The target is a bacterial TlpA family protein disulfide reductase.

Target sequence: MRPMKKILALALVTFALSGTPAQKRSSLFQLPALDGRTVDLTRYRGQVVVLSFGATWCPPCREELPVLQRVADQYAGRPVAFFWVSIDDPEVSNDQLRQFVSRLGVRLPVLRDPEARILQEFKTEGVPALLILDRQGAPIGPPHVGFADPESYVNELTKTLEAMLKP

Starting nanobody, numbered sequentially along the chain: EVQLAESGGGLVEPGGSLRLSCAASGRTSNVIIYGWGRQAPGKQRELVATIRLDGNTYYVDSVKGRFTISRDNAKNTVYLQMNSLKPEDTAVYYCNAHYPYNPGAYLISWGQGTQVTVSS

Structure prediction before any mutation:
């Protein structure tokens, strides 16, 4: 006779081994900050989260960052959090990343994802890339790749943020 | 675009060696960084090594002194020489490349991976 405990244990193991889609995404959105702390981006519920992915070796990423900072300044005090996510390998030190953004006049929090795991999850094959999470922590679409024109960039990002912030 | 194909994985005993190859095809002349990452079962993918256009390399601490990344520009091939292999090195190994696409973007290409298994 098979005890009910074995059946329950097998069912519990099956659920634990499967994991949930939300739990798998949560681990992807835990990124180290430059001060050594881990930032969990799923804990920004109630805020729209804007993630810009880039690298120090990427000229269009360098051109995007001051424009992104301008948008972030326009949203100061509103429920929107902005982050820059570097995909630079760790040979680029945290101090080098600080200097890089500082020389551009950028004050956004900087996070690291050297394997570009988030972009890979969304099958996104380029930088600069912009990923937006809604107030429930869900992505509103695939990341947008590229930076061509500051005015278009500001207009499209602002339009998106205003739509997401409407009651 | 750049396409990447890994080879050279297999089963090896602890202390053994393997050489992984990553054959690059397409517009490879503009690649500025090649790299290797790995993903063990149940773990997140981690960076292993990179090689830049200027020849500078990076290695994660767990492989320093045991692994060597190199490139052969004539063959458009990147290598990962893995010596003194440990069971902890068991993973699928992925090659990647970073290169310009247009004035507004850089692309990241990944290979499909090659399995390395280190066991007695």

All structures and binding effects described here are predicted by computation, and none has been measured.

Q: What does N56R+G104N, in the nanobody's CDR2 and CDR3, do to the starting design?

A: Predicted binding is greatly improved. N56 has no lasting contact with the target, whereas the positively charged R56 forms a salt bridge with target E91. N104 keeps glycine's backbone hydrogen bond to target F147 and adds side-chain packing against F147 and A148. Either gain could contribute, and both edits enter the parent sequence, on which the next step builds.

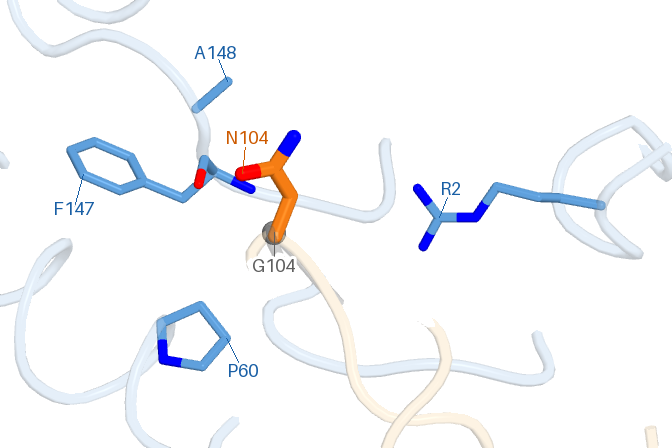
G104N beside target P60, F147 and A148, with the old side chain in gray, the new one in orange and target residues in blue. In every panel, a dashed line is a polar contact in that particular model; the discussion ignores those that don't recur across predictions.

Q: How does the CDR2 combination R52Y+T57I+Y58W compare with the parent sequence?

A: It ranks higher, and all three edits are kept. Y52 trades arginine's salt bridge to target E91 for a hydrogen bond and packing with target D89. W58 lies against target P90 and E91, giving up tyrosine's contact with D89, while I57 makes no stable contact. In the binder's framework, L47 gains target P114 and Q44 loses its hydrogen bonds to the target. Aromatic rings may suit this loop, but no single edit can take the credit.

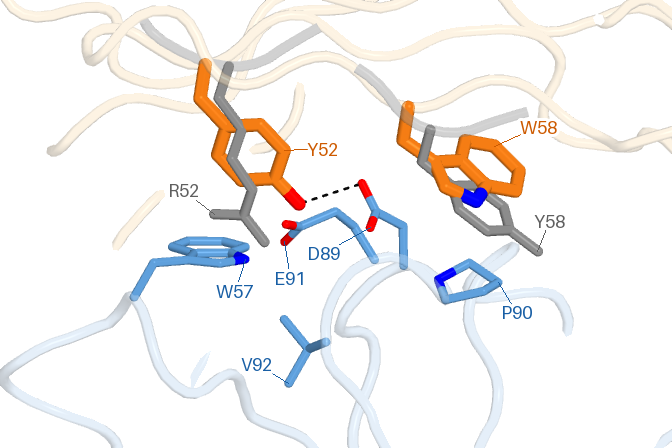
Y58W and R52Y next to target D89, P90 and E91.

Q: What happens when N104G restores glycine in CDR3?

A: Computed binding goes down, so N104 stays. The backbone hydrogen bond to target F147 survives, but the packing against F147 and A148 disappears. Binder Q44 regains a hydrogen bond to target R117 without making up the difference. This single edit suggests that asparagine's side chain is useful in itself.

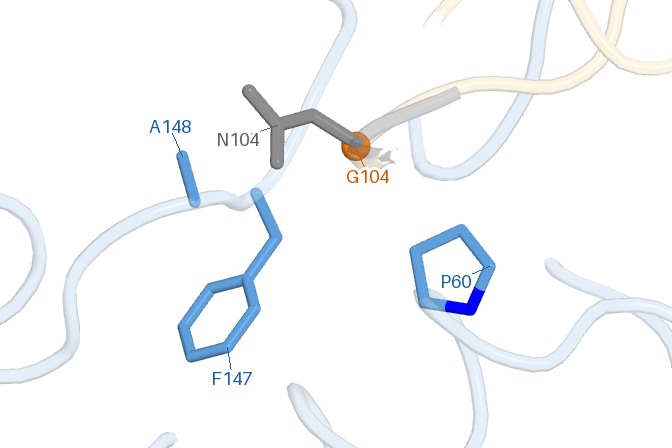
N104G with target P60, F147 and A148.

Q: How does N104Q, which lengthens that side chain by one carbon, fare?

A: It ranks far lower and is dropped. Q104 keeps the backbone bond and touches target G146 as well as F147 and A148, but the nanobody settles in a different position. Binder R45 and L47 lose backbone hydrogen bonds to target R117 and E115, and binder R56 loses its salt bridge. The extra local contact seems to come at the expense of the wider interface.

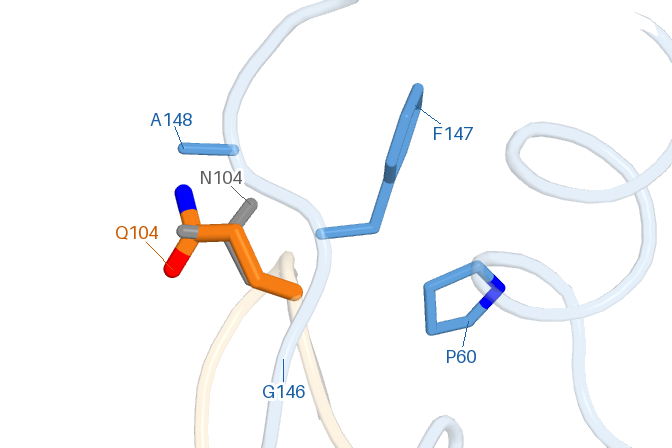
N104Q alongside target G146, F147 and A148.

Q: What comes of the CDR3 edits N104K+Y106L+L107Y?

A: The result is a much poorer predicted binder, with no reliable placement on the target. In the parent sequence, Y106 rests against target W57, P59 and P60 and makes a backbone hydrogen bond with V127, while L107 only grazes target E125 and G126. Losing the ring at 106 or the asparagine at 104 could be responsible, but the effects cannot be separated. None of the edits is kept.

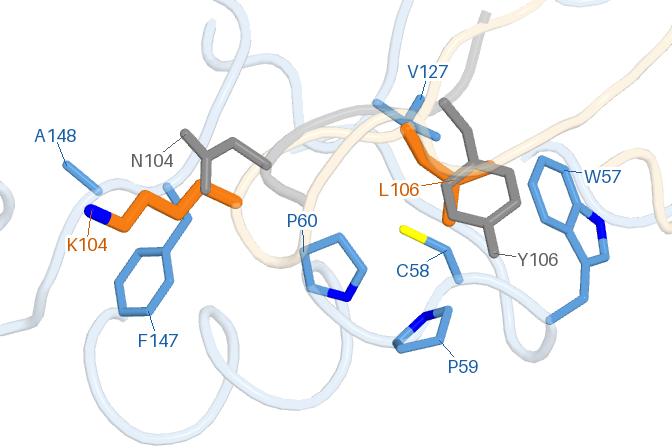
Y106L and N104K with target W57, P59, P60, V127, F147 and A148.

Q: Where does I32L+Y52R+Y106F, one edit in each CDR, rank?

A: It ranks lower, and the parent sequence stands. L32 touches target W57 just as isoleucine does. F106 preserves tyrosine's contacts and adds target C58. R52 replaces the ring's packing and hydrogen bond with salt bridges to target D89 and E91, while binder R45 loses its hydrogen bond to target Q120. The contacts point to no clear cause, but added salt bridges do not ensure a better prediction.

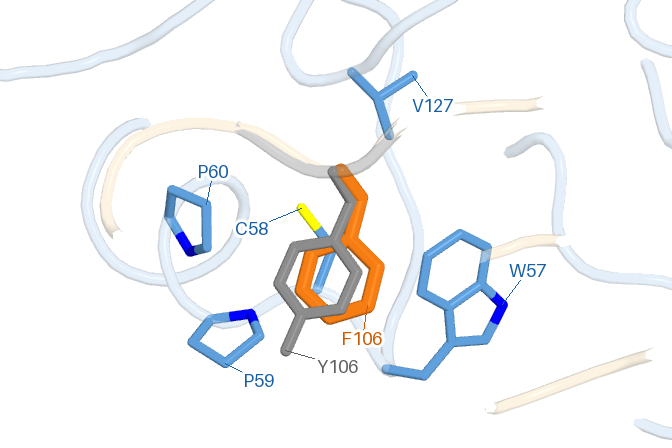
Y106F against target W57, C58, P59 and P60.

Q: What is the effect of Y106P alone?

A: Predicted binding is sharply reduced, and the edit is discarded. The complex can no longer be modelled with confidence. Proline removes the aromatic ring that meets target W57, P59 and P60. It also constrains the backbone and lacks an amide hydrogen, which may disturb the pairing with target V127.

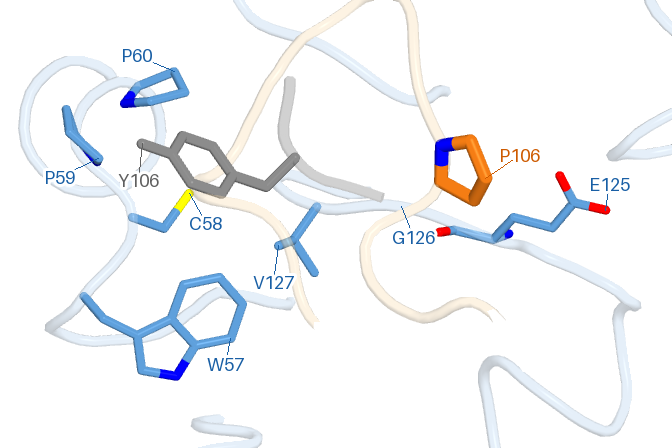
Y106P overlaid on the parent's pose, near target W57, P59, P60 and V127.

Q: How does the design respond to N104L?

A: Computed binding drops steeply, leaving no trustworthy arrangement of the two chains. Leucine is close to asparagine in size but has no polar amide, so similar bulk appears insufficient beside target F147 and A148. Without new contacts to inspect, the cause remains uncertain. N104 is retained.

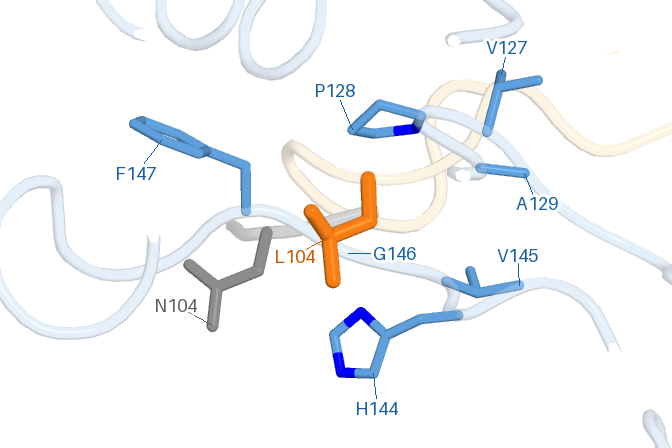
N104L laid onto the parent's pose, near target V145, G146 and F147.

Q: What does I32L+Y106H do?

A: It ranks far lower and is set aside. H106 keeps the backbone bond to target V127 and touches W57, C58, P59 and P60. However, the nanobody moves, L32 only brushes target W57, and binder R45 loses its backbone bond to target R117. A smaller, more polar ring may sit less well on this largely nonpolar patch, though I32L could share the blame.

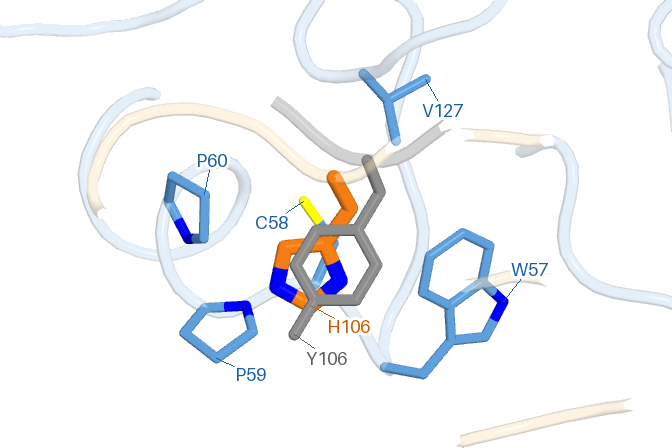
Y106H with target W57, C58, P59 and P60.

Q: What follows from placing tryptophan in CDR3 with N104W?

A: Predicted binding is greatly reduced, so the parent sequence is unchanged. No dependable binding position emerges to replace the one in which N104 meets target F147 and A148. The large ring may be hard to accommodate in this version of the loop, but there are no contacts to confirm that.

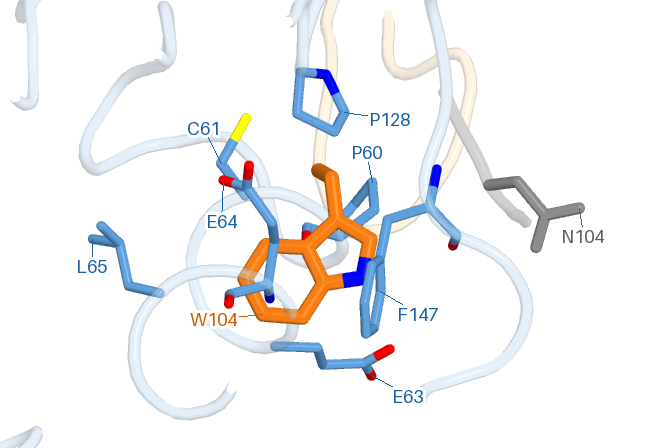
N104W superimposed on the parent's pose, near target P60, E64, P128 and F147.

Q: How does I33W+Y52F, in CDR1 and CDR2, compare?

A: This is a far poorer predicted binder, whose placement is unresolved, and neither edit is kept. I33W puts a much bulkier residue where isoleucine lies against target W57. Y52F removes the hydroxyl that lets tyrosine's side chain hydrogen-bond to target D89. Crowding, the missing polar group or both could explain the result.

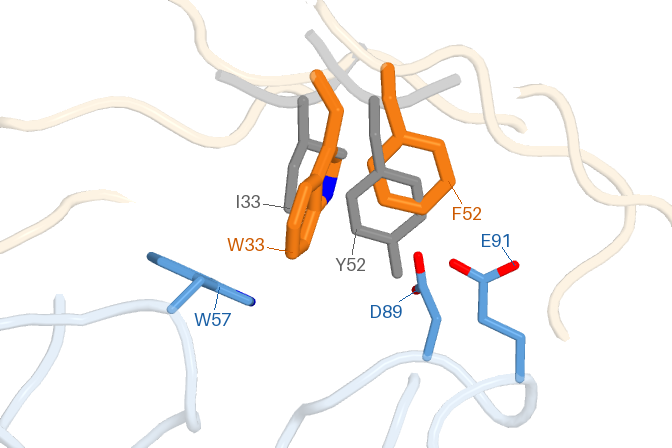
Y52F and I33W with target W57, D89 and E91.

Q: What about the pair of leucines in I32L+Y106L?

A: Computed binding falls a long way, with no convincing model of the complex, and the pair is dropped. Both original residues contact target W57. L32 holds that contact in the earlier design with F106, so suspicion falls more on the loss of the flat ring at 106. That remains an inference, since neither edit is tested alone.

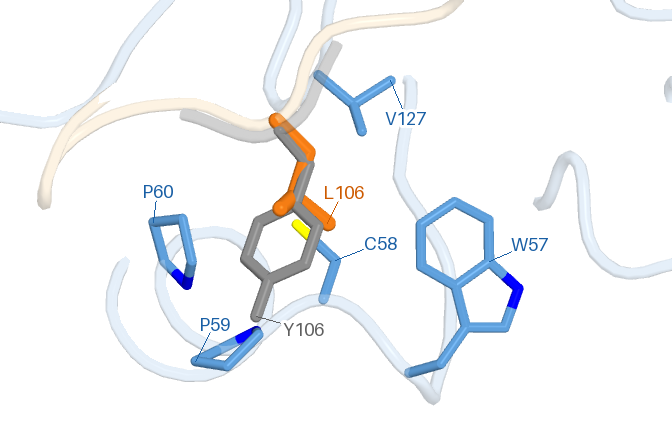
Y106L near target W57, P59, P60 and V127.

Q: What does Y52H do in CDR2?

A: Predicted binding is essentially unchanged, and Y52 stays in the parent sequence. Histidine keeps a hydrogen bond to target D89 but loses tyrosine's packing against it. This suggests that the packing is dispensable as long as a polar ring can still engage the aspartate.

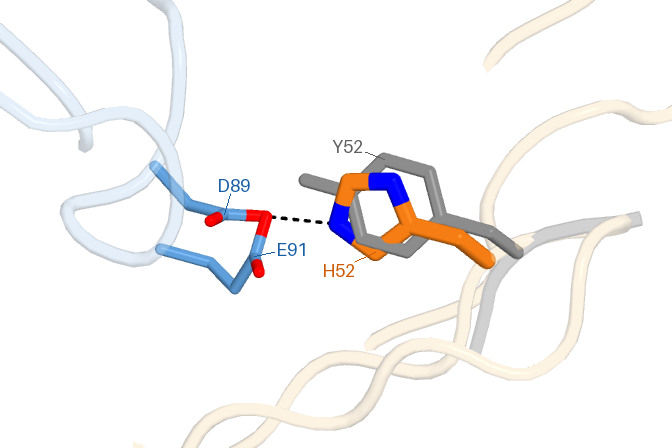
Y52H facing target D89 and E91.

Q: How does H98I, near the start of CDR3, fare?

A: It ranks higher and joins the parent sequence. Both histidine and isoleucine lie against target W57, so the contacts alone do not explain the gain. A nonpolar, branched side chain may complement the tryptophan's ring better, or it may help set the shape of CDR3.

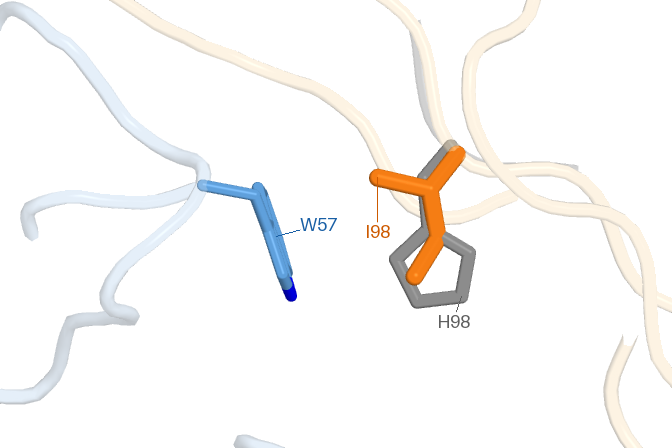
H98I beside target W57.

Q: What happens when W58K places a positive charge in CDR2, near target E91?

A: Predicted binding is strongly reduced, and W58 is retained. K58 touches E91 without forming a salt bridge and loses the contact with target P90. Binder Y52 also loses its hydrogen bond and packing with target D89. The broad tryptophan ring probably both covers the proline and supports its neighbour, which a flexible lysine does poorly.

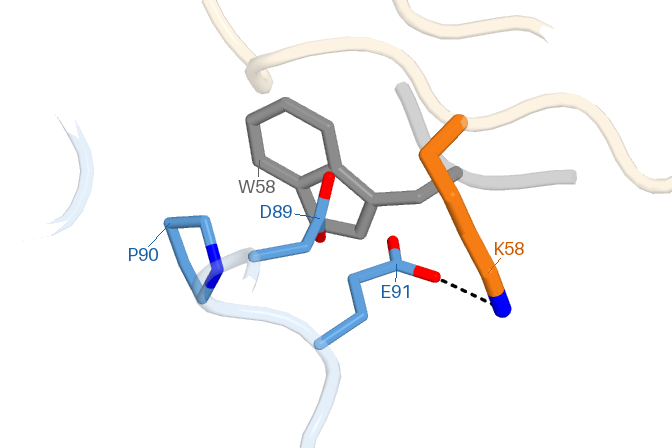
W58K with target D89, P90 and E91.

Q: Where do the charged edits Y52E+Y106R leave the design?

A: It ranks far lower, with no credible docked structure, and both edits are rejected. E52 would bring a negative charge toward the acidic target residues D89 and E91. R106 would replace an aromatic ring with a positive charge at target W57, P59 and P60. Either is a plausible mismatch, and this step cannot tell them apart.

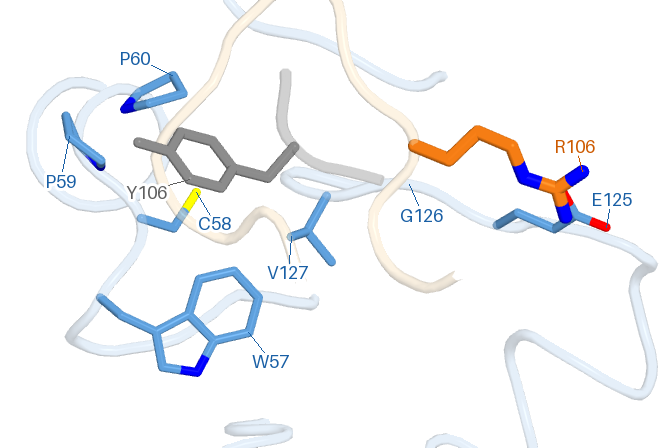
Y106R overlaid on the parent's pose, near target W57, P59, P60 and V127.

Q: What is the combined effect of R56S+I98H+A105V?

A: Computed binding goes down, so the parent sequence is kept. S56 gives up the salt bridge and packing with target E91. H98 still touches target W57 but reverses an earlier improvement. V105 sits against target V145, which alanine only skims. Any benefit from valine is apparently outweighed, and its own effect is unknown.

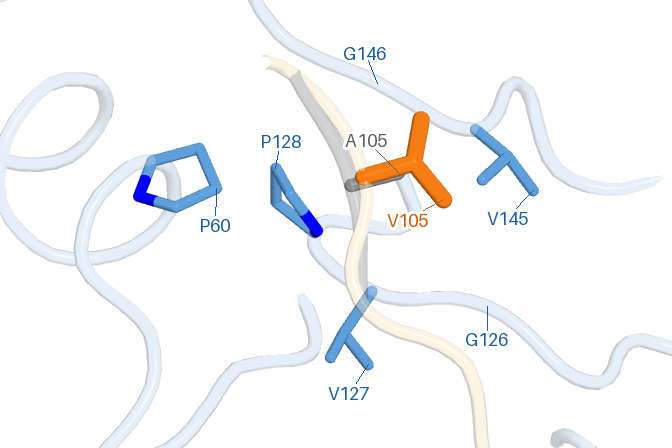
A105V among target V127, P128, V145 and G146.

Q: What does N104W do now that the parent sequence carries I98?

A: It ranks about the same, and N104 stays. W104 reproduces asparagine's backbone bond to target F147 and its packing against F147 and A148. The same edit is heavily penalized with H98, so size alone cannot be the rule at 104. The outcome may depend on the rest of CDR3 or reflect variability in the prediction, and the contacts do not settle which.

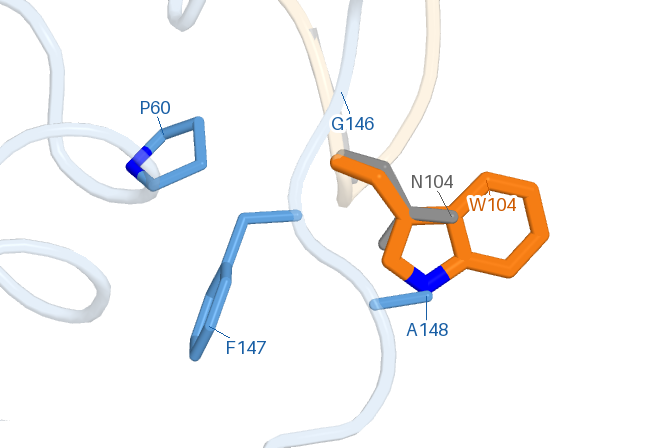
N104W with target G146, F147 and A148.

The best design overall carries R52Y+N56R+T57I+Y58W+H98I+G104N. It is a far better predicted binder than the starting nanobody, and its interface is modelled with confidence.

Final sequence: EVQLAESGGGLVEPGGSLRLSCAASGRTSNVIIYGWGRQAPGKQRELVATIYLDGRIWYVDSVKGRFTISRDNAKNTVYLQMNSLKPEDTAVYYCNAIYPYNPNAYLISWGQGTQVTVSS

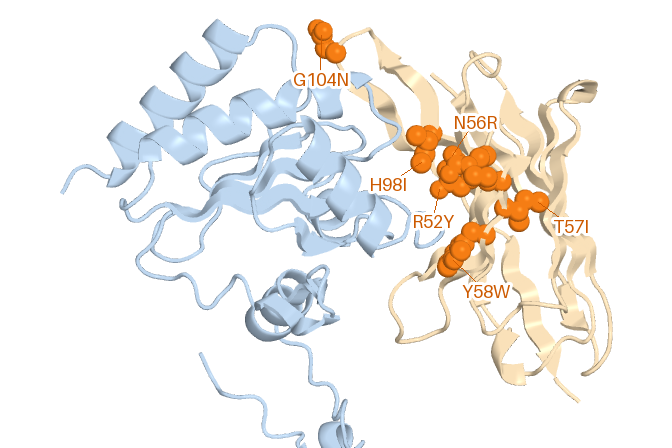
The whole final complex, with the target in pale blue, the binder in pale orange and side chains that differ from the start as orange spheres.

Around target W57, P59 and P60, the predictions favor nonpolar and aromatic side chains: binder I32, I33, I98 and Y106. Isoleucine beats histidine at 98, and every design that replaces Y106 ranks lower, although only proline is tested alone. CDR3 also pairs its backbone with the target, joining binder 104 to F147, 106 to V127 and 108 to E125. Asparagine is the most dependable choice at 104, where glycine, glutamine and leucine do worse and tryptophan gives mixed results.

At the target's acidic D89 to E91 loop, the predictions favor a hydrogen-bonding ring at binder 52, either tyrosine or histidine, and a broad aromatic at 58 to cover P90. Binder T50 also hydrogen-bonds to D89, and R56 supplies a salt bridge to E91, though its effect is never isolated. Framework residues Q44, R45 and L47 complete the interface at target P114, E115 and R117.

The predictions argue most clearly against proline at binder 106, lysine at 58 and edits that gain a local contact while displacing the nanobody. On the weaker evidence of combined edits, they also discourage leucine, histidine or arginine at 106, extra bulk at 33 and a negative charge at 52.